# Tuning a nanobody against HypA

The surface this nanobody covers has two neighbouring parts: a helix with both hydrophobic and polar side chains, and a stretch of β-strand and loop near the target's C-terminus. The target is the hydrogenase maturation factor HypA from the PVC group of bacteria. Every structure and binding effect described here is computed rather than measured.

Target sequence: MHELGIAETILQRVEAIRVENGAVGIAAVQLQIGDLSGVDVFSLELAFGVATENTRFADTRWEFERIAASVACRACGATTTPDGPFPICMACDSTDVEIVAGRELMIDTVEVASTAD

Starting nanobody: QVQLQESGGGLVQAGGSLRLSCAASGNSFSLYSFGWYRQAPGKERELVASITSGGITNYADSVKGRFTISRDNAKNTVYLQMNSLKPEDTAVYYCAAAIFIDLDGGPPGPRSYNYWGQGTQVTVSS

Co-folded model of the target and the binder:
Amino acid sequence: MHELGIAETILQRVEAIRVENGAVGIAAVQLQIGDLSGVDVFSLELAFGVATENTRFADTRWEFERIAASVACRACGATTTPDGPFPICMACDSTDVEIVAGRELMIDTVEVASTAD
Amino acid sequence: QVQLQESGGGLVQAGGSLRLSCAASGNSFSLYSFGWYRQAPGKERELVASITSGGITNYADSVKGRFTISRDNAKNTVYLQMNSLKPEDTAVYYCAAAIFIDLDGGPPGPRSYNYWGQGTQVTVSS
């Protein structure tokens, strides 16, 4: 599953952050996920449930900020938000657009824990 | 969580050089990807150069061959070496950082980085 691989990559990066901070655990992780990232937030949340079971991350809170898509049209000059998964201009239906927001797939913050179970 | 502080801006004659520094405070520097943006008065902020956590660089066409981004993980610092400066390079330069999840980390739009410095002014006189 695409989202399971992404969850495992995030866990690798969060573990690296934990180690570099000398922390015993991770209380919360905030993620920014763009609507044009190709990642489904619901599926990613389920993937974290699977990937963190019986690990030090079992009690980590996963928080998601969805970032709306924004495309700038080269044909008509409008900036609009597509209503589907394809980057098209909602003003003139051109596909000649630049994506200016919505491809985010990143770790925003990591809250370390000083005590672990 | 990273705080960014730019330095090295100033006034320089056309054809001259400047080296901008971005000091990152906090842990996990090696996991961050960084970008240098600039914003001239009345213009939108634009990506100038980027460097991934793995050291892969990208440049705007307008600066390619003149600007070099680099990183020093031992000093928690990112640099922008700017050579052959032109008056159109005059802008406030911002350092930006994020931990990207995908490995391909394409050139980000203005909202792709989530940590930003306060900026440093670069003025190139003719």

Residues are numbered sequentially along each chain, not by an antibody scheme. At the start, the binder's CDR1 meets the helix at target Ala16, Ile17, Glu20 and Asn21. Its CDR3 runs along target Leu105 to Asp108 and also reaches the helix. Each round makes substitutions in the running best, initially this starting design.

## Round 1

The predicted effect of Ser28Asn, Phe100Pro and Asp102Gly on affinity is strongly detrimental. Binder Ser28 hydrogen-bonds to target Glu20 through both side chain and backbone. In CDR3, Phe100 packs against target Met106 while its backbone bonds to target Arg13, and Asp102 only grazes target Leu105.

The variant has no reliable pose, so its contacts are unknown. Proline restricts the backbone and glycine loosens it, so either might unsettle the loop. The starting design stays.

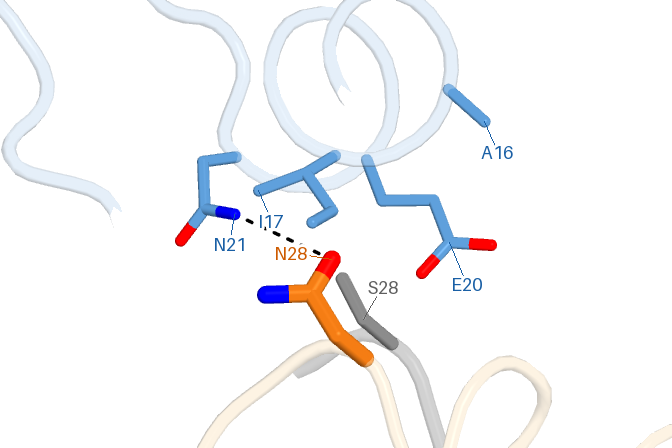
Ser28Asn near target Glu20 and Asn21, with the old side chain gray, the new one orange and target residues blue. Dashes in these pictures mark polar contacts in a single prediction; the text goes by what most predictions agree on, which may be fewer bonds.

## Round 2

From what the model says, Pro107Asp with Arg111Lys likely diminishes binding. In the starting CDR3, Pro107 has no lasting contact with the target, and Arg111 brushes target Val100, Ala101 and Glu104. The variant's placement is uncertain, and these sparse contacts do not explain the loss. The proline may help shape the loop. Neither substitution is kept.

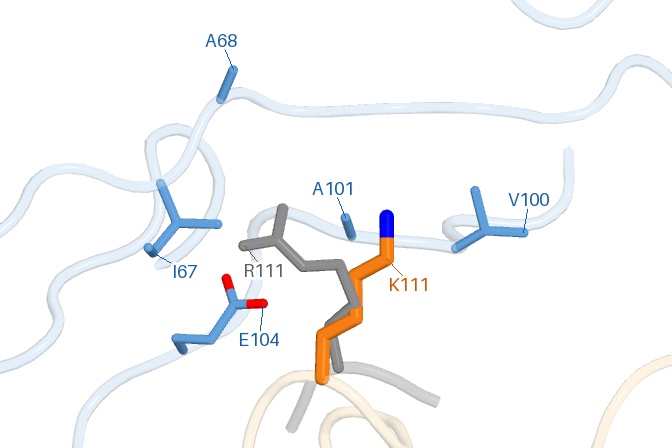
Arg111Lys near target Val100, Ala101 and Glu104.

## Round 3

With Ile99Leu, Ile101Phe and Gly109Leu in place, the target is predicted to be engaged less well than by the running best. Binder Ile99 and Ile101 pair their backbones with target Ile107 and Leu105 respectively, as in a β-sheet. Ile101 also nestles among target Thr9, Ile10 and Leu105 to Ile107, while binder Gly109 skims target Val100.

Isoleucine branches at its β-carbon and suits an extended strand. Replacing both may weaken the pairing, though no dependable pose confirms this. The variant is dropped.

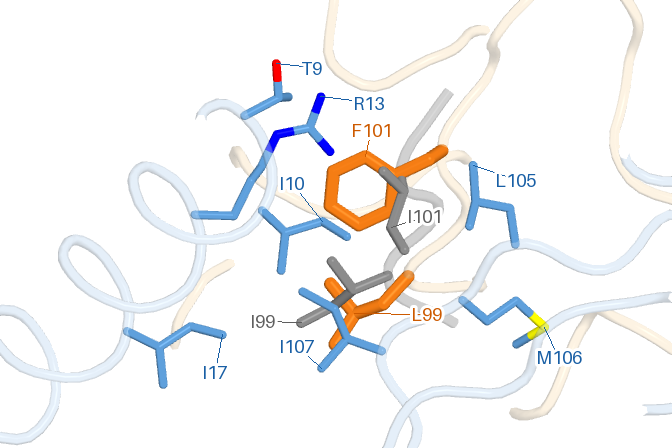
Ile101Phe and Ile99Leu beside target Ile10, Leu105 and Ile107.

## Round 4

Seemingly, the Leu103Tyr, Arg111Lys and Ser112Asn variant has a higher predicted affinity than the running best. Binder Leu103 lightly touches target Arg13, whereas the tyrosine makes no persistent contact. Lys111 keeps only the arginine's faint contact with target Glu104. Asn112, like the serine, grazes target Glu104 and Met106.

These contacts do not explain the gain, and no substitution can take sole credit. Arg111Lys also appears in round 2, so its presence alone does not decide an outcome. All three are carried forward in the new running best.

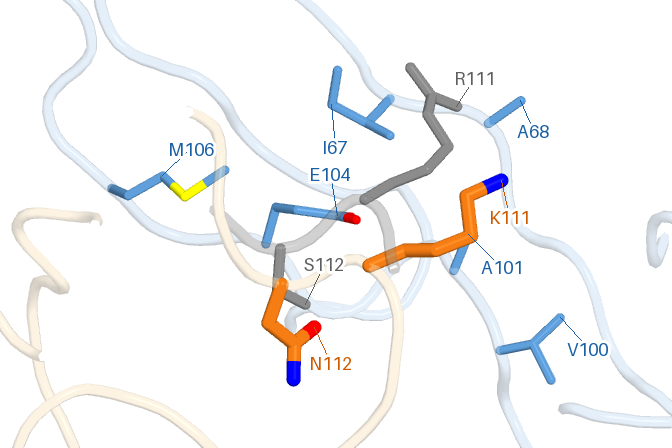
Arg111Lys and Ser112Asn near target Val100, Glu104 and Met106.

## Round 5

For Ile99Glu, Ile101Val and Lys111Asn, the computed effect on affinity is severely detrimental. The binder's two isoleucines lie against hydrophobic target residues, including Ile107, while its Lys111 just reaches target Glu104.

The model cannot place the variant with confidence. Glutamate would bring a charge to a greasy surface, and valine would fill less space between helix and strand. Either could contribute, and the round 4 design stays.

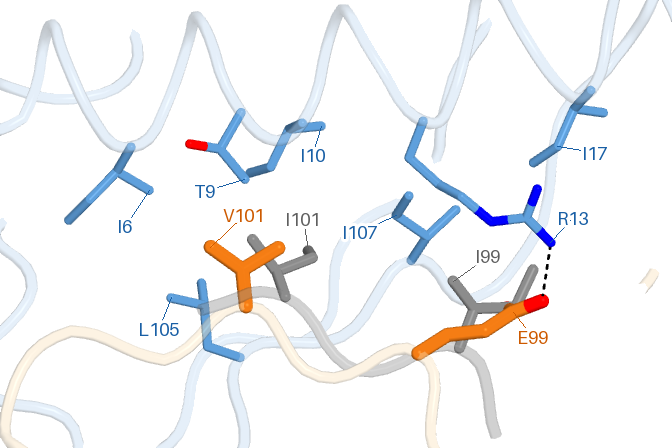
Ile101Val and Ile99Glu beside target Ile10, Leu105 and Ile107.

## Round 6

According to the model, Asn27Tyr, Lys111Tyr and Asn114Tyr together likely diminish binding greatly. Binder Asn27 hydrogen-bonds to target Asn21. Binder Asn114 bonds to target Gln32 and Asp108 and rests against target Met106, whereas Lys111 is peripheral.

Asparagine's compact amide can both donate and accept hydrogen bonds. Tyrosine holds its hydroxyl much farther out and may overshoot these partners, although the pose is too uncertain to tell. The tyrosines are discarded.

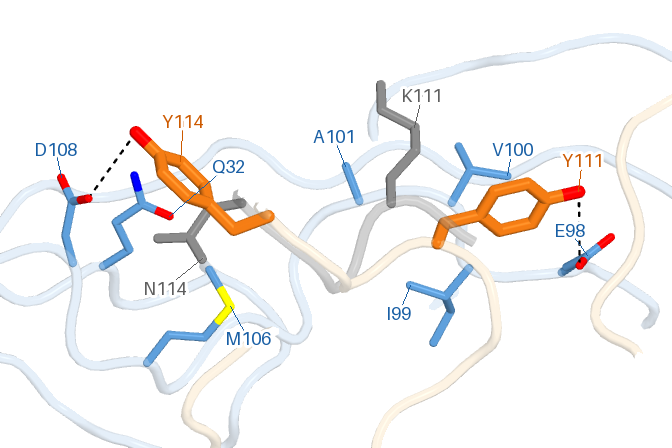
Asn114Tyr and Lys111Tyr near target Gln32, Val100, Met106 and Asp108.

## Round 7

With Phe100Ile and Pro107Thr, the binder is expected to engage the target far worse than the running best does. Binder Phe100 covers target Met106, and aromatic rings often pack well against methionine. Isoleucine keeps the hydrophobicity but lacks the flat face. Binder Pro107, with no stable target contact, could matter through loop shape. No clear pose emerges to separate these ideas, and the running best is unchanged.

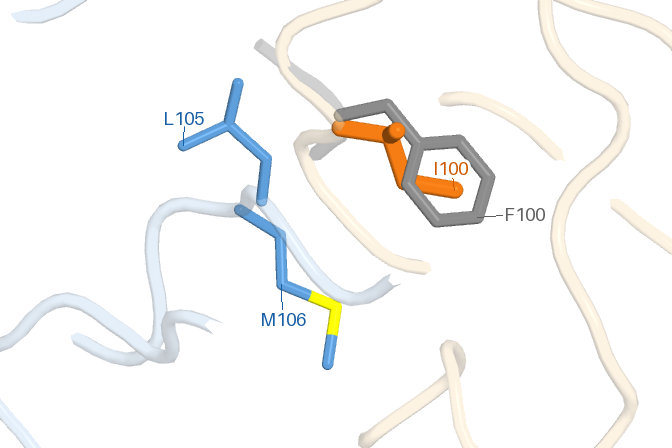
Phe100Ile beside target Leu105 and Met106.

## Round 8

The Ser28Glu, Phe100Met and Tyr103Trp variant appears to have a much lower modelled affinity than the running best. Binder Ser28 bonds to target Glu20, so a glutamate here could set like charges together. Methionine removes the binder's ring from target Met106, and the tryptophan replaces a tyrosine with no regular target partner. Repulsion and poorer packing are plausible, but the variant's position is unresolved. It is set aside.

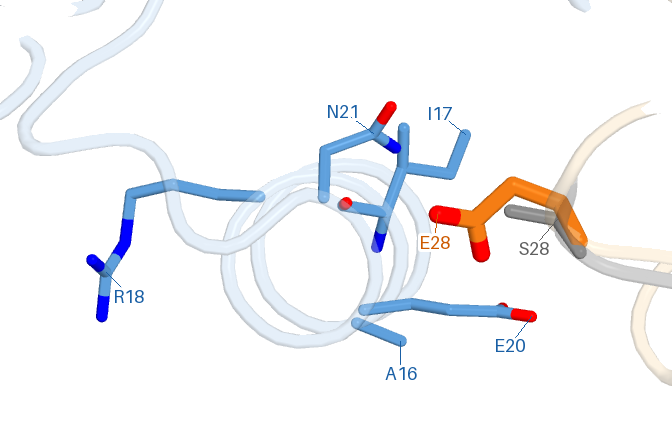
Ser28Glu near target Glu20 and Asn21, with the variant laid onto the earlier design's pose.

## Round 9

The expected effect of Ile101Phe, Tyr103Trp and Tyr115Phe on affinity is heavily detrimental. Binder Tyr115 hydrogen-bonds to both the backbone and side chain of target Asp108, and phenylalanine lacks the hydroxyl to do so. The other substitutions add bulk at the binder's closely packed Ile101 and its uninvolved Tyr103. Without a trustworthy pose, the missing hydroxyl is only one candidate cause. Nothing is carried forward.

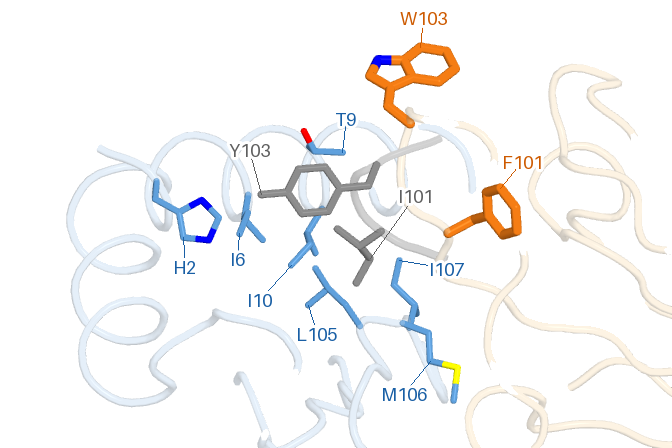
Ile101Phe and Tyr103Trp near target Ile6, Ile10 and Leu105, with the variant laid onto the earlier design's pose.

## Round 10

By the model's account, Ser28Asp with Leu31Val likely weakens binding a great deal. Both sit in CDR1, where Ser28 bonds to target Glu20 and Leu31 lies against the helix around target Ile17. Aspartate would face another acid, and the shorter valine may not reach the helix. These remain inferences because the variant finds no convincing pose. The round 4 design stays.

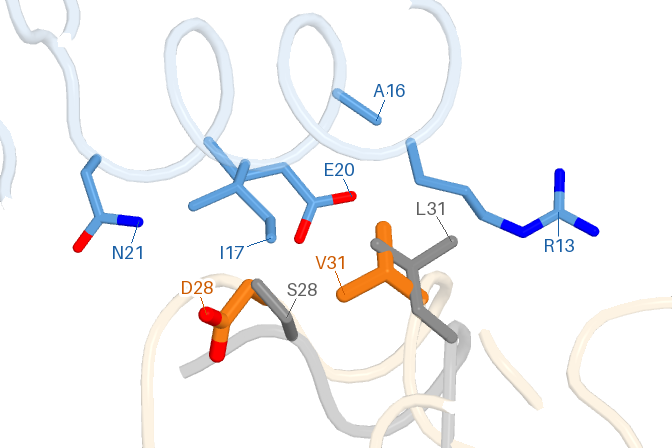
Leu31Val and Ser28Asp facing target Ala16, Ile17 and Glu20.

## Round 11

Once Ala98Phe and Asn112Tyr are in place, predicted engagement is far poorer than with the running best. Binder Ala98 and Asn112 both graze target Met106, and Asn112 also brushes target Glu104. A light contact need not mean spare room, and large rings might crowd the interface or distort CDR3. The predicted placement is too doubtful to say, and both are dropped.

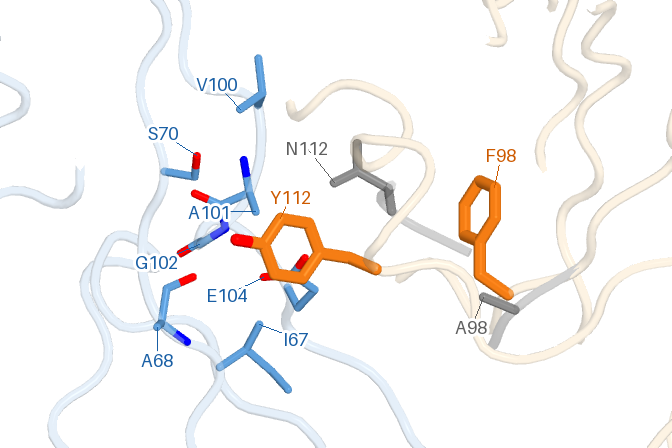
Asn112Tyr and Ala98Phe with target Val100, Ala101 and Glu104, the variant laid onto the earlier design's pose.

## Round 12

Seemingly, Ser28Ala with Leu31Tyr gives a much lower computed affinity than the running best has. Alanine removes the binder hydroxyl that bonds to target Glu20. Tyrosine puts a larger, partly polar ring where the binder's leucine meets target Ile17. With no well-defined pose, this round cannot separate a lost bond from a poor fit. The pair is not kept.

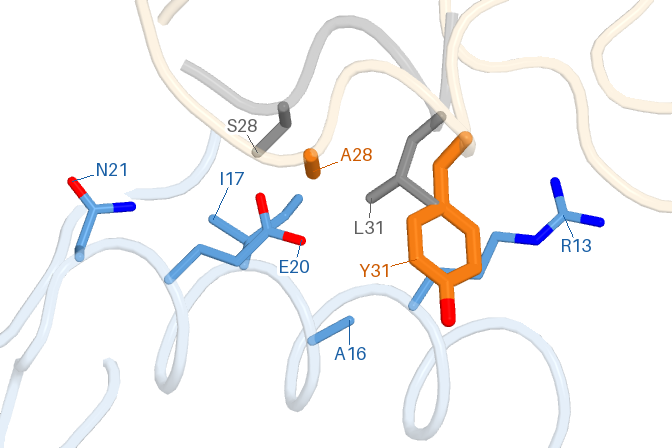
Leu31Tyr and Ser28Ala facing target Arg13, Ile17 and Glu20.

## Round 13

The predicted effect of Ser28Ala and Pro110Gly on affinity is strongly beneficial. Binder Ala28 gives up the side-chain bond to target Glu20 but keeps the backbone one. Binder Pro110 only skims target Ile99, whereas Gly110 forms backbone-to-backbone hydrogen bonds with target Ile99, Gly102 and Arg103.

Its neighbours engage too. Binder Lys111 bonds to the backbone of target Arg103, and binder Asn112 bonds to the backbone of target Val100 and, through its own backbone, to target Glu104.

Glycine supplies the backbone NH that proline lacks and permits more conformations, which plausibly lets CDR3 settle against the target loop. Neither substitution is tested alone, but the serine hydroxyl is evidently dispensable here, casting suspicion on Leu31Tyr in round 12. This variant becomes the running best.

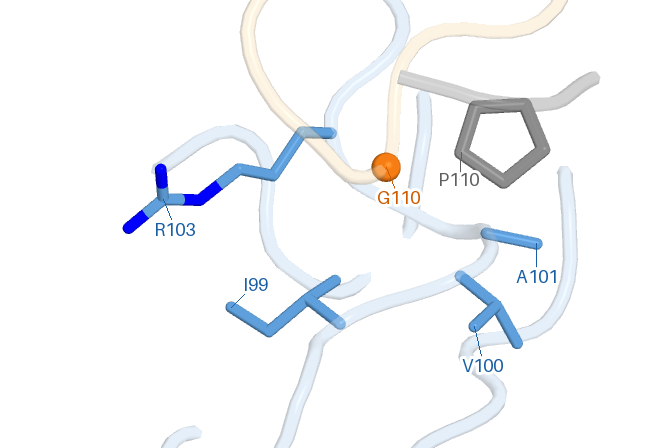
Pro110Gly near target Ile99, Val100 and Arg103, with the old binder laid onto the new pose.

## Round 14

From what the model says, Asp102Ser, Tyr103Leu and Asn114Lys likely reduce binding sharply. Binder Asp102 now rests against target Leu105, Tyr103 has no consistent partner, and Asn114 bridges target Gln32 and Asp108. Lysine could in principle pair with that aspartate, but it is longer and cannot accept hydrogen bonds as an amide does. No reliable pose is available to test this idea. The round 13 design stays.

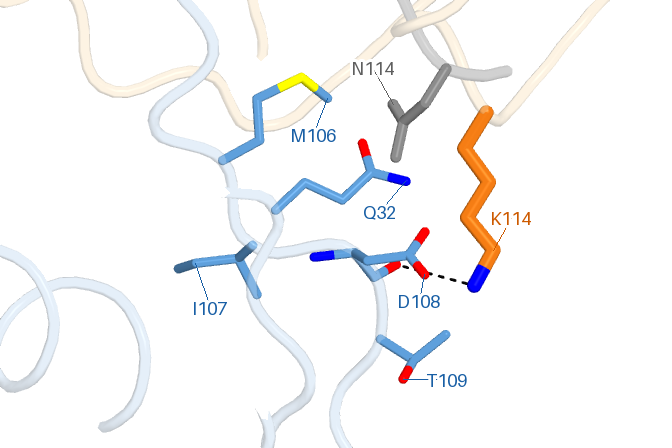
Asn114Lys near target Gln32, Met106 and Asp108.

## Round 15

With Phe100Leu and Asp102Ser in place, the target is engaged far worse in the prediction than by the running best. Both shrink binder side chains that lie on the target strand, at its Met106 and Leu105 respectively, and the variant cannot be placed with any certainty. Every replacement of Phe100 so far accompanies a large loss, which suggests the ring matters, though it never changes alone. Neither substitution is kept.

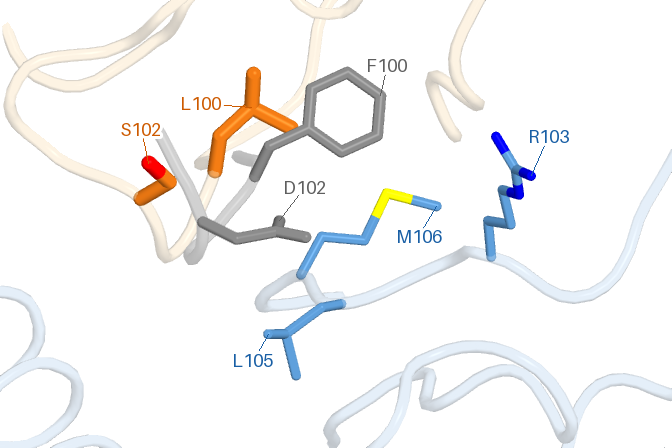
Phe100Leu and Asp102Ser beside target Arg103, Leu105 and Met106.

## Round 16

The Ile101Phe and Asp102Met variant seems to have a far lower predicted affinity than the running best. Binder Phe101 keeps the backbone pairing with target Leu105 and the packing against target Ile10. It trades target Thr9 and Ile107 for Ile6, Ile33 and Met106. Binder Met102 adds target Ile6 to its Leu105 contact, while binder Ala98 and Tyr103 gain packing against target Met106 and Leu105 respectively.

However, binder Gly110 loses its backbone bonds to target Ile99, Gly102 and Arg103. The added bulk may shift CDR3, gaining hydrophobic contact at the expense of well-aligned hydrogen bonds. The variant is dropped.

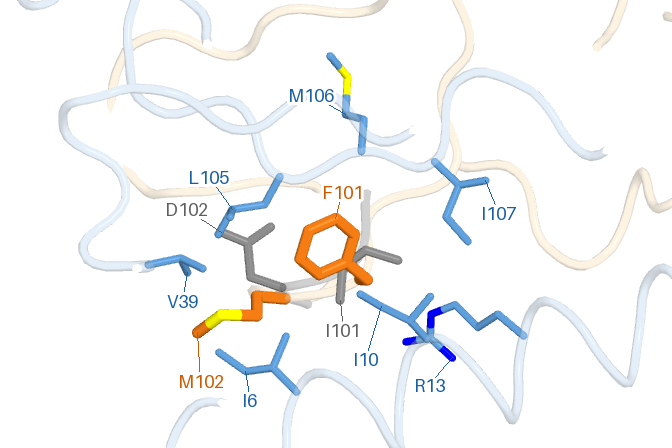
Ile101Phe and Asp102Met near target Ile6, Ile10, Leu105 and Met106.

## The resulting design

The overall best is the round 13 design, carrying Ser28Ala, Leu103Tyr, Pro110Gly, Arg111Lys and Ser112Asn. It is predicted to bind far better than the start, and its interface is modelled with confidence.

Final nanobody: QVQLQESGGGLVQAGGSLRLSCAASGNAFSLYSFGWYRQAPGKERELVASITSGGITNYADSVKGRFTISRDNAKNTVYLQMNSLKPEDTAVYYCAAAIFIDYDGGPPGGKNYNYWGQGTQVTVSS

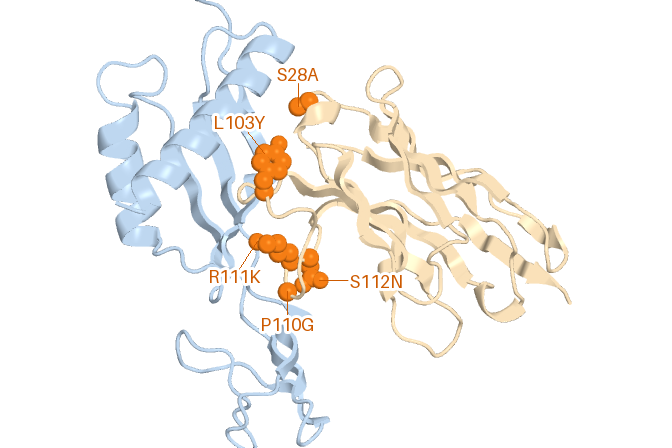
The whole final complex, with the target pale blue, the binder pale orange and side chains that differ from the start as orange spheres.

## What this target wants from a binder

The predictions favor a CDR3 that pairs with the target's backbone. Binder Ile99 and Ile101 do this along target Ile107 and Leu105 while supplying branched hydrophobic packing, and Phe100 lays a ring on target Met106. Farther along, flexible Gly110 and polar Lys111 and Asn112 bond to the target between its Ile99 and Glu104. A compact amide at binder position 114 and a tyrosine at 115 suit target Asp108.

Against the helix, the favored CDR1 has Asn27 for target Asn21, a small uncharged residue at 28 by target Glu20, and Leu31 against target Arg13 and Ile17.

The predictions discourage acids at binder position 28, charge at 99, a ring at 101, loss of the ring at 100 and bulky replacements at the hydrogen-bonding asparagines. Because the substitutions come in groups, each preference is an inference. Extra packing appears to be a poor trade when it costs backbone hydrogen bonds.